How does an antibody grip a surface where greasy and charged groups sit side by side? This site on ribonuclease P from Lactobacillales presents leucine, methionine and aromatic side chains on helices, with acidic and other polar residues close by. Covering hydrophobic surface is generally favorable, but any polar group buried along with it needs a partner to replace the water it loses.

Target sequence: MFSQINHYLLYQGLKYVKPEKSGTEADAMRAFKAQGQAARAEMRNLSKALSQDLPGFKMDRVSNWANQAQIGRPHFWTYFHAIDDNYDEVGFAIRLYGQQDDFGISVEVSFIERKKSDETLAKQAKVLDVPITEPLYYWVQENGESHREEGTESNRQKLLEELADGNIRKVLVKKDIPMTETMTIQELVPKLLEAFRDLFPYYEATKK

Starting antibody Fv: VH: QITLKESGPTLVKPTQTLTLTCTFSGFSASEYYTIVSWIRQPPGKALEWLASINHNDRKFYNPSLKSRLTVTKDTSKNQVVLTMTNMDPVDTATYYCARAFPLFLQYWGQGTLVTVSS VL: DIQMTQSPSSLSTSVGDRVTITCRASQDISNFLAWYQQKPGKAPKLLIYDASNLRSGVASRFSGSGSGTDFTFTISSLQPEDVATYFCQQAYRYPLTFGQGTKLEIK

Computed backbone of the complex, before any changes:
């Protein structure tokens, strides 16, 4: 059950202030932190359960409930890297998406943005060497903005040309798994594992 | 000190549009965790939530009344405005504005009684 | 919509007595429940948030418990100033919904 995550999605864009510095807002800020931590704990429990069925991969820390500017960040993520890999290498991630009552988990072949190198990006781009079909899709950064491209062979060929022309450098492959707050971890993990299997050829391409 | 105060007409005729203003101090409509909600209470009856607006101008409406309600904010005046169209005698109630975080109603105005009669 | 059913609708008891009011949600709302006190002619006052958390400045004789669908509000020893209507509110999702209230009086 993911009720804490579903509720915490309302906190997107809200700023946390430490209770001792918030004056009359102290109760509200204590609730904010407690709810963010509870939502993060739900994501951590899901990530740990998933990790137990991904032998050969190590689980990174779940993202914090607020960013460095102390803005609520309910779209939690967890990276998974091969046990012997450094954190600058391509791996998998799960990432929460959506809004209250309309949310899910994206599984992606991706990398940690703050750890990446030019070699990381070059390896990541090899996801375009693998044929694709929906419901897989690309997440592409162009001119500093990211957008979705449907997983079609037509789009794959277009993105190969844009890569060769230097118009894009960052291409992720993703699959969305819708969820509800009433789903159990036992119901959700098999669906996420199917998405990992579907994405595995793209991950393997980045290792060649 | 956080305060909220409702202002507007206390008597409205059937079919007219009600406009209520919530003026607040001790926080800003443009600052984080600023969610202002409108709630009404008919005499001797239960509370009914009407609408909410957050600091990012996202709006939420009671589905049974959505076609009649508009909530807006004026950050320069620290005001939130509720408009309710096609008033009817069953809409006679005390109308409150309140500050929420995000859905707990922490601070309430004193309320204003709006009577709808011909 | 999440419907809130509160009981009893009224209660008359003596100063010093323990008071218990219950609230049931039509679906699981985890711990996202608030309790309010409303005195005649006055705005509601938040007493308890997240089912069991006492708001700063609220007397310790007030408490709340429960999770999921069933919630309880308690006054450990009724005082004369506690004469009011008490109501619950689910704070889990929009639309916000309230219990119909419990009128508390002293014998």
């Amino acid at each position: 059950m993911f009720s804490q995550i579903n509720h915490y999605l309302l906190y997107q864009g809200l700023k946390y202030v430490k209770p001792e510095k918030s004056g009359t807002e102290a109760d509200a800020m204590r609730a904010f932190k407690a709810q963010g931590q509870a939502a993060r704990a739900e994501m951590r429990n899901l990530s740990k359960a998933l990790s137990q069925d991904l032998p050969g991969f190590k689980m990174d820390r779940v993202s914090n409930w607020a960013n460095q500017a102390q803005i609520g960040r309910p779209h939690f993520w967890t990276y998974f890297h091969a046990i012997d890999d450094n954190y600058d290498e391509v791996g998998f991630a799960i990432r929460l998406y959506g809004q209250q009552d309309d949310f899910g988990i994206s599984v992606e072949v991706s990398f940690i943005e703050r750890k990446k190198s030019d070699e990381t990006l070059a390896k990541q781009a090899k996801v375009l060497d693998v044929p694709i079909t929906e419901p897989l899709y690309y997440w592409v950064q162009e001119n500093g903005e990211s957008h979705r491209e449907e997983g079609t062979e037509s789009n794959r060929q277009k993105l190969l040309e844009e890569l060769a022309d230097g118009n894009i450098r960052k291409v992720l492959v993703k699959k969305d798994i819708p969820m509800t707050e009433t789903m159990t971890i036992q119901e959700l993990v098999p669906k996420l594992l199917e998405a990992f299997r579907d994405l595995f050829p793209y991950y393997e391409a980045t290792k060649k | 000190q956080i305060t909220l105060k409702e202002s507007g007409p206390t008597l409205v005729k059937p079919t007219q549009t009600l406009t209520l203003t919530c003026t607040f101090s001790g926080f800003s409509a443009s600052e984080y965790y600023t969610i202002v909600s409108w709630i009404r209470q008919p005499p001797g009856k239960a509370l009914e939530w009407l609408a909410s607006i957050n600091h990012n101008d996202r709006k939420f409406y009671n589905p049974s009344l959505k076609s009649r309600l508009t909530v807006t904010k004026d950050t320069s005046k620290n005001q939130v405005v509720l408009t309710m169209t096609n008033m009817d005698p069953v809409d006679t109630a005390t109308y409150y504005c309140a500050r929420a975080f995000p859905l707990f109603l922490q601070y309430w105005g004193q309320g204003t009684l709006v009577t709808v009669s011909s | 919509d999440i419907q809130m059913t509160q009981s009893p609708s009224s209660l008359s008891t003596s100063v010093g007595d323990r008071v218990t009011i219950t609230c049931r949600a039509s679906q699981d709302i985890s711990n996202f429940l608030a309790w309010y006190q409303q005195k005649p002619g006055k705005a509601p006052k938040l007493l308890i948030y997240d089912a069991s958390n006492l708001r700063s400045g609220v007397a310790s004789r007030f408490s709340g418990s429960g999770s999921g669908t069933d919630f309880t509000f308690t006054i450990s020893s009724l005082q004369p100033e506690d004469v009011a209507t008490y109501f619950c509110q689910q704070a889990y999702r929009y639309p916000l919904t309230f219990g119909q209230g419990t009128k508390l009086e002293i014998k």

All structures and outcomes here are computed predictions, and real binding may differ. Residues are numbered sequentially along each chain, not by an antibody scheme. Each design is made from, and compared with, the best so far, called the parent.

## Design 1: Light-chain CDR1 and CDR3

Light-chain Asn31 grazes target Gln4, while light-chain Tyr92 rests against target Ser3 and His7 and hydrogen-bonds to Asn6 and Gln100. What does N31R + Y92F do?

Prediction: The effect is negative. Arg31 hydrogen-bonds to target Gln4 and Gln35, and Phe92 bonds through its backbone to target His7 and Gln100. Nearby, light-chain Phe32 loses target Gln4. Either mutation could be responsible, but new hydrogen bonds evidently guarantee no gain.

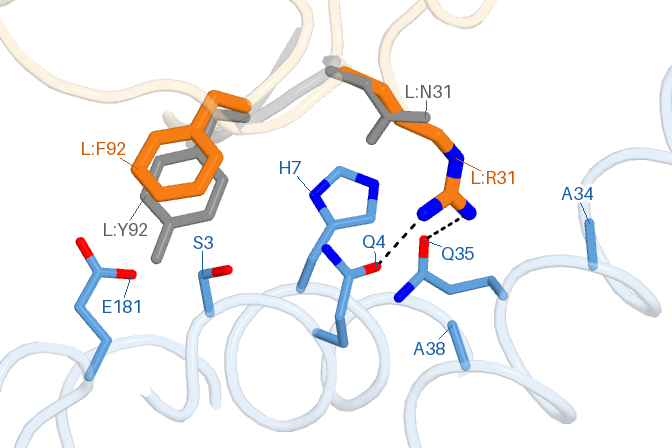
Light-chain N31R + Y92F, with old side chains gray, new ones orange, and target residues including Gln4, His7 and Gln35 blue. Dashes in these pictures mark polar contacts in a single prediction; the text follows the consensus of the predictions, so the two can differ.

## Design 2: Heavy-chain position 32

Heavy-chain Tyr32 lies against target Lys15 and Val17. What happens when Y32S removes the ring?

Prediction: Little changes, and the parent stays. Ser32 touches target Leu14 and hydrogen-bonds to the Lys15 backbone, perhaps offsetting the lost packing.

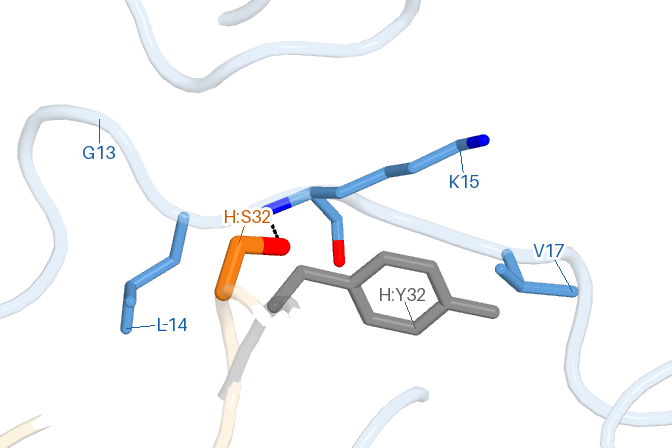
Heavy-chain Y32S beside target Gly13, Leu14, Lys15 and Val17.

## Design 3: Facing the acids

Heavy-chain Arg99 forms a salt bridge with target Glu25. Light-chain Tyr49, in the framework, hydrogen-bonds to target Asp27 and covers Ala31. How does heavy-chain R99H + light-chain Y49T fare?

Prediction: The effect is strongly negative, and no reliable arrangement of the complex emerges. Histidine is shorter than arginine and mostly uncharged, and threonine lacks tyrosine's reach, so the target's acids may be left unpartnered.

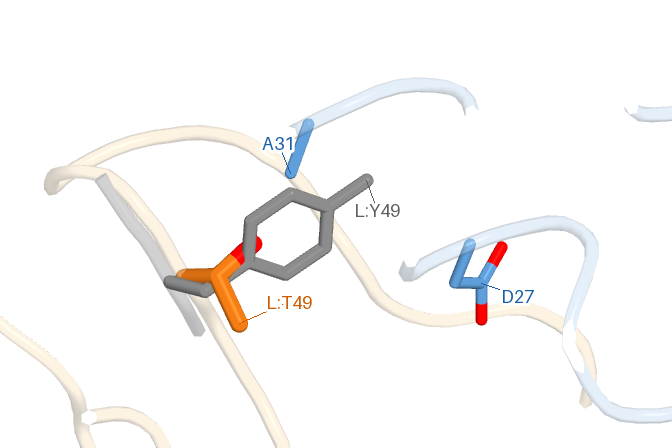
Light-chain Y49T with target Asp27 and Ala31.

## Design 4: Hydrophobic shapes

Heavy-chain Leu103 in CDR3 meets target Leu10, and light-chain Phe32 in CDR1 sits against target Gln4, His7 and Gln35. What follows from heavy-chain L103I + light-chain F32W?

Prediction: The pair has a negative effect. Both new residues keep those partners, and Trp32 adds a hydrogen bond to target Gln35. Surrounding contacts shift, however, with light-chain Ser30 losing its bond to target Gln4. The altered shapes may disturb their neighbors.

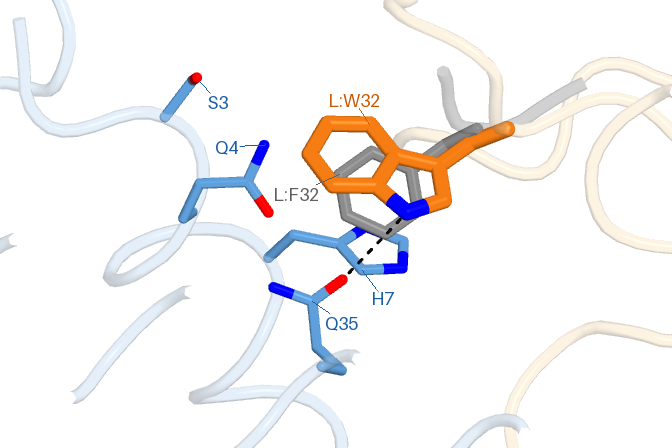
Light-chain F32W among target Ser3, Gln4, His7 and Gln35.

## Design 5: Tyrosines and a proline

Heavy-chain Tyr33 in CDR1 contacts target Glu25 and Met29, and heavy-chain Pro102 in CDR3 meets target His7, Leu10 and Tyr11. Light-chain Tyr92 engages target Ser3, Asn6, His7 and Gln100. What about heavy-chain Y33G + P102V + light-chain Y92S?

Prediction: The effect is positive, and this becomes the parent. Gly33 just brushes target Leu14, Val102 lies against target Leu10 and Tyr11, and the Ser92 backbone bonds to target His7 and Gln100. Shedding bulk may let the loops settle better, though no single mutation can take the credit.

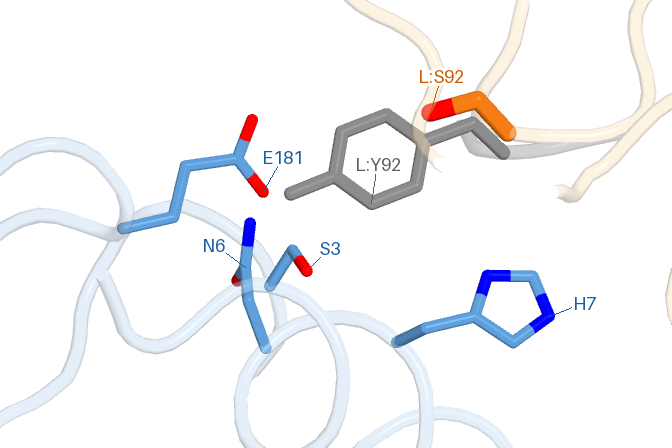
Light-chain Y92S with target Ser3, Asn6, His7 and Glu181.

## Design 6: Adding polarity

In this parent, heavy-chain Leu103 touches target Leu10, and light-chain Phe32 touches target His7 and Gln35. How does the site respond to heavy-chain L103D + light-chain F32H?

Prediction: A large negative effect results. Asp103 hydrogen-bonds to target His7 and Tyr11 but abandons Leu10, while His32 keeps target His7 and bonds to Gln35. These bonds probably cannot repay the cost of stripping water from a carboxylate.

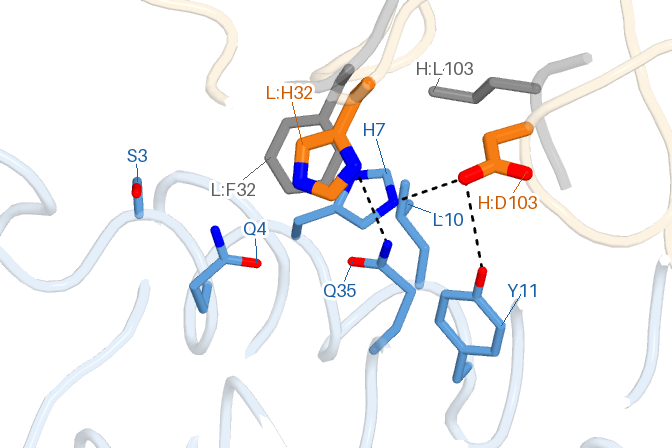
Heavy-chain L103D + light-chain F32H near target His7, Leu10, Tyr11 and Gln35.

## Design 7: Neighboring asparagines

Light-chain Ser92 bonds through its backbone to target His7 and Gln100, and light-chain Arg93 forms salt bridges with target Asp101 and Glu181. What does S92N + R93N bring?

Prediction: The effect is strongly negative. Asn92 retains only the bond to target Gln100, and Asn93 hydrogen-bonds to target Asp101. Losing the positive charge beside these acids is a likely cause, although Asn92 may contribute.

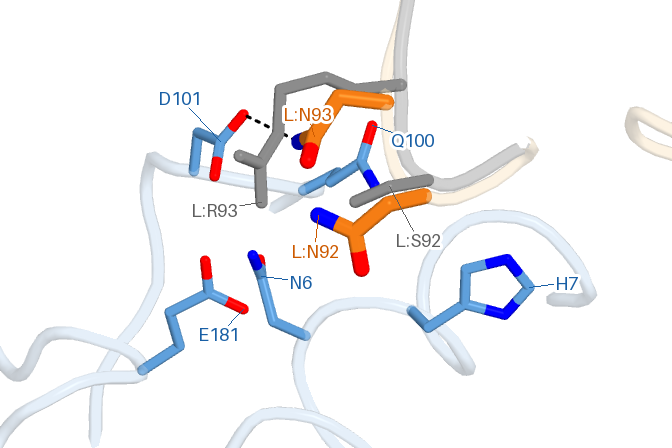
Light-chain S92N + R93N with target His7, Gln100, Asp101 and Glu181.

## Design 8: Valines and a glutamate

Heavy-chain Phe101 nestles among target Tyr11, Leu14, Ala28, Met29 and Phe32, whereas heavy-chain Phe104 has no lasting target contact. Light-chain Ser30 hydrogen-bonds to target Ser3 and Gln4. Where does heavy-chain F101V + F104V + light-chain S30E lead?

Prediction: It leads to a large negative effect, with the antibody's placement left uncertain. Valine is plausibly too small for the hydrophobic patch that Phe101 covers, but the other mutations may share the blame.

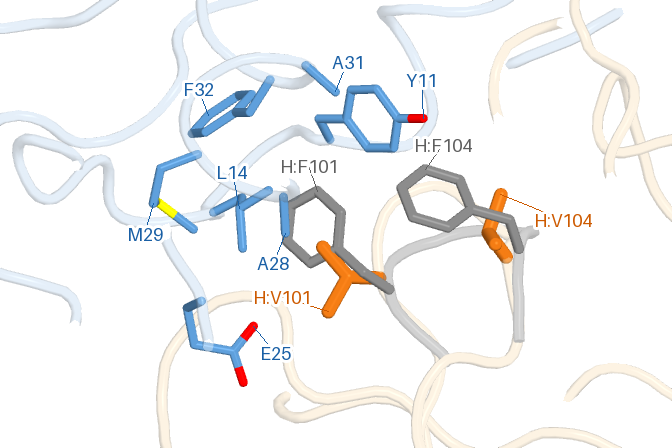
Heavy-chain F101V + F104V with target residues including Tyr11, Met29, Ala31 and Phe32.

## Design 9: Removing hydroxyls

Heavy-chain Tyr107 hydrogen-bonds to the backbone of target Thr24, and light-chain Ser56 in CDR2 bonds to target Asp27 and Arg30. What happens with heavy-chain Y107F + light-chain S56G?

Prediction: The effect is roughly neutral, so the parent is kept. Phe107 only skims target Thr24 and Glu25, while Gly56 preserves the backbone bond to target Asp27. Water may readily replace the lost hydroxyls.

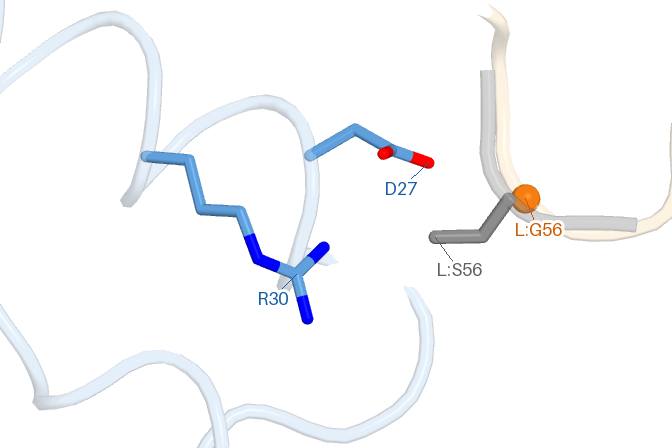
Light-chain S56G beside target Asp27 and Arg30.

## Design 10: Amine, amide and ring

Heavy-chain Arg99 pairs with target Glu25, light-chain Phe32 covers target His7 and Gln35, and light-chain Ser92 bonds to target His7 and Gln100. How does heavy-chain R99K + light-chain F32N + S92Y compare?

Prediction: The effect is negative by a wide margin. Lys99 keeps the salt bridge and Tyr92 adds contacts with target Ser3, Asn6 and Glu181, but Asn32 touches only target His7. Losing the ring at 32 or restoring bulk at 92 could be costly, and lysine may not fully replace arginine.

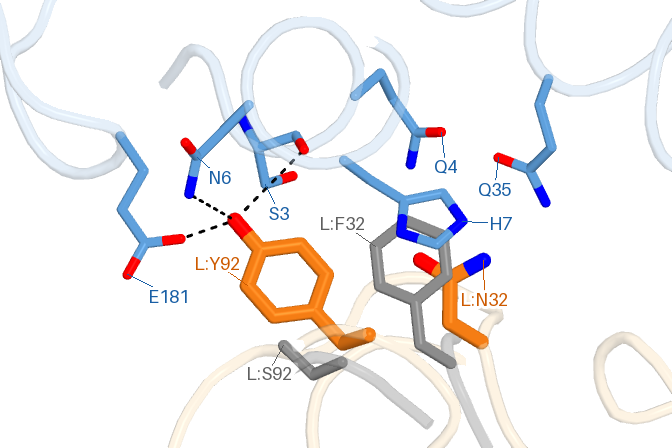
Light-chain F32N + S92Y near target Ser3, Asn6, His7, Gln35 and Glu181.

## Design 11: Heavy-chain position 101

Heavy-chain Phe101 spans target Tyr11, Leu14, Ala28, Met29 and Phe32. What does F101I do on its own?

Prediction: Its effect is negative. Ile101 reaches target Leu14, Glu25, Ala28 and Met29 but misses Tyr11 and Phe32. Neighboring binder residues pick up contacts with those rings, yet an aromatic partner at 101 seems to suit them better.

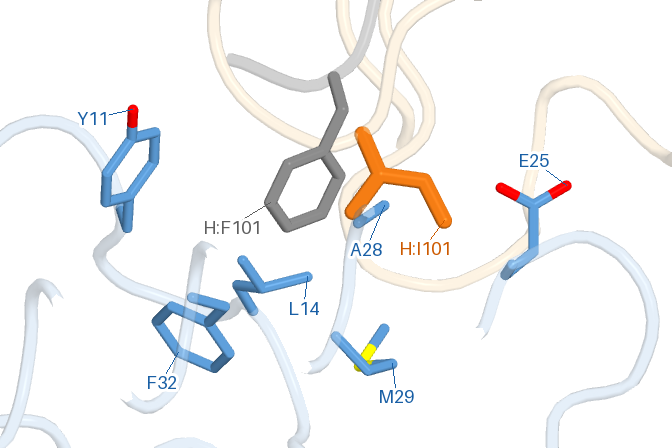
Heavy-chain F101I among target Tyr11, Leu14, Glu25, Ala28, Met29 and Phe32.

## Design 12: Heavy-chain position 103

Heavy-chain Leu103 leans on target Leu10. What if L103V trims away a carbon?

Prediction: The trim has a negative effect. Val103 makes only glancing contact with target His7 and Leu10, suggesting that this position needs leucine's reach as well as its hydrophobicity.

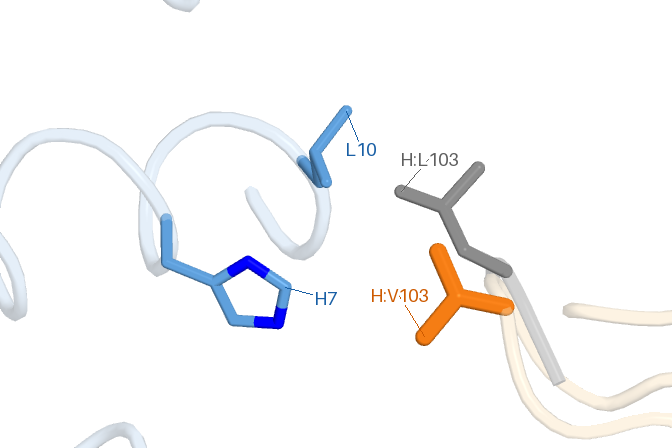
Heavy-chain L103V beside target His7 and Leu10.

## Design 13: Changes across three loops

Heavy-chain Gly33 scarcely reaches target Leu14, heavy-chain Leu103 meets target Leu10, and light-chain Phe32 meets target His7 and Gln35. What comes of heavy-chain G33L + L103H + light-chain F32Y?

Prediction: The effect is strongly negative, and the modelled complex is too uncertain to read contacts from. A polar residue at 103 is again a suspect, as is crowding at the other positions.

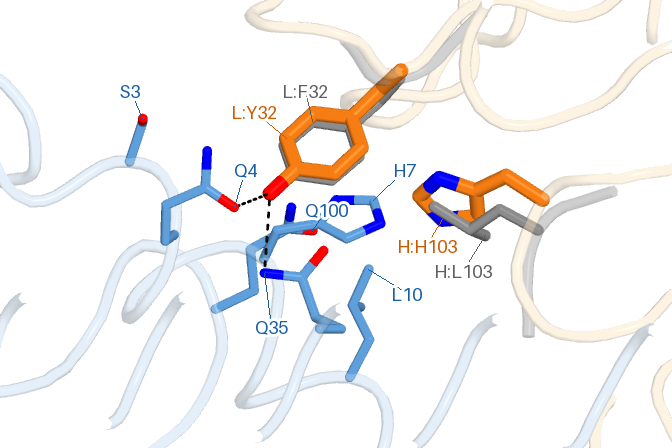
Heavy-chain L103H + light-chain F32Y with target residues including His7, Leu10 and Gln35.

## Design 14: Heavy-chain position 55

Heavy-chain His55 in CDR2 lightly brushes target Leu14. What does the larger ring of H55W do?

Prediction: There is no appreciable effect, and the parent stands. Trp55 does settle against target Leu14, but that extra contact appears to be worth little.

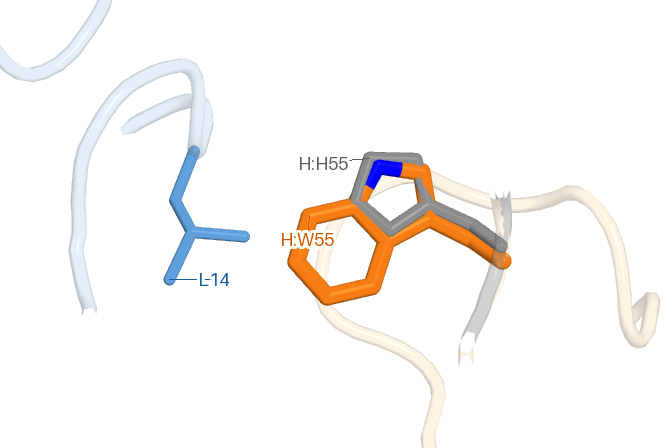
Heavy-chain H55W next to target Leu14.

## Design 15: Heavy-chain position 32 revisited

Heavy-chain Tyr32, now followed by glycine, lies against target Gly13 and Leu14. How does Y32S fare in this setting?

Prediction: This time the effect is positive, giving a new parent. Ser32 hydrogen-bonds to the backbone of target Lys15, as in design 2. Here the tyrosine has already lost its packing against target Lys15 and Val17, so removing it may cost less.

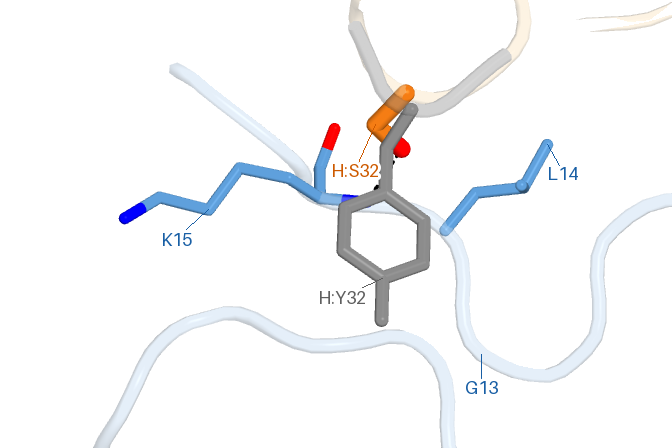
Heavy-chain Y32S with target Gly13, Leu14 and Lys15.

## Design 16: Light-chain CDR3

Light-chain Ala91 hardly contacts target His7, and light-chain Tyr94 has no consistent partner on the target. What does A91T + Y94L do?

Prediction: The pair has a positive effect and is carried forward. Thr91 still only grazes target His7, and Leu94 finds no lasting partner, so the contacts do not explain the gain.

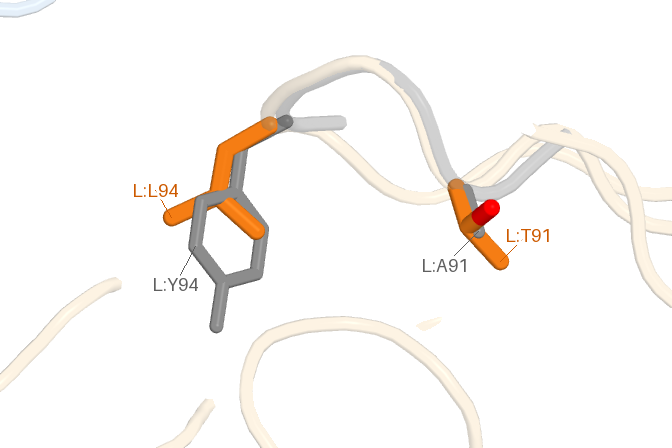
Light-chain A91T + Y94L, with no target residue close enough to draw.

## What this target wants

Design 16 is the best overall and is predicted to be far better than the start. It carries heavy-chain Y32S + Y33G + P102V and light-chain A91T + Y92S + Y94L.

Final sequence: VH: QITLKESGPTLVKPTQTLTLTCTFSGFSASESGTIVSWIRQPPGKALEWLASINHNDRKFYNPSLKSRLTVTKDTSKNQVVLTMTNMDPVDTATYYCARAFVLFLQYWGQGTLVTVSS VL: DIQMTQSPSSLSTSVGDRVTITCRASQDISNFLAWYQQKPGKAPKLLIYDASNLRSGVASRFSGSGSGTDFTFTISSLQPEDVATYFCQQTSRLPLTFGQGTKLEIK

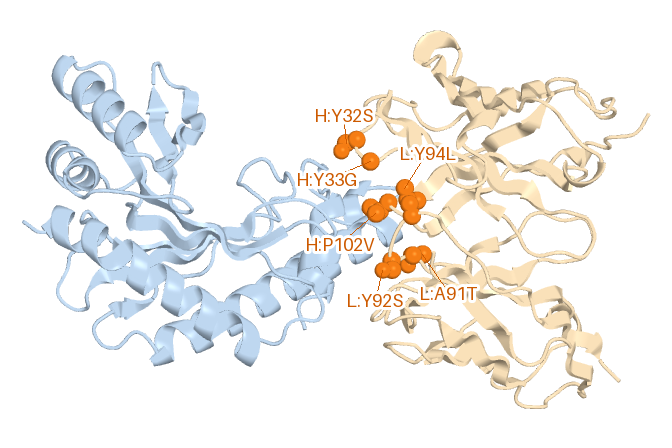
The whole final complex, with the target pale blue, the binder pale orange and side chains that differ from the start as orange spheres.

The predictions favor a hydrophobic heavy-chain CDR3 against the target's helices. Single mutations give the clearest evidence: heavy-chain 101 prefers phenylalanine beside target Tyr11 and Phe32, and heavy-chain 103 prefers leucine against target Leu10.

Around this core, combined mutations suggest keeping heavy-chain Arg99 opposite target Glu25, light-chain Arg93 opposite target Asp101 and Glu181, light-chain Tyr49 at target Asp27, and light-chain Phe32 over target His7 and Gln35. Heavy-chain Gly33 and Val102 with light-chain Ser92 are favored as a group, as are light-chain Thr91 and Leu94. Serine at heavy-chain 32 helps once the first group is in place, so a neutral mutation can deserve another try when its surroundings change.

The predictions argue against shortening the hydrophobic side chains at heavy-chain 101 and 103, making 103 polar, or removing positive charge opposite the target's acids. In these designs, extra hydrogen bonds do not make up for such losses.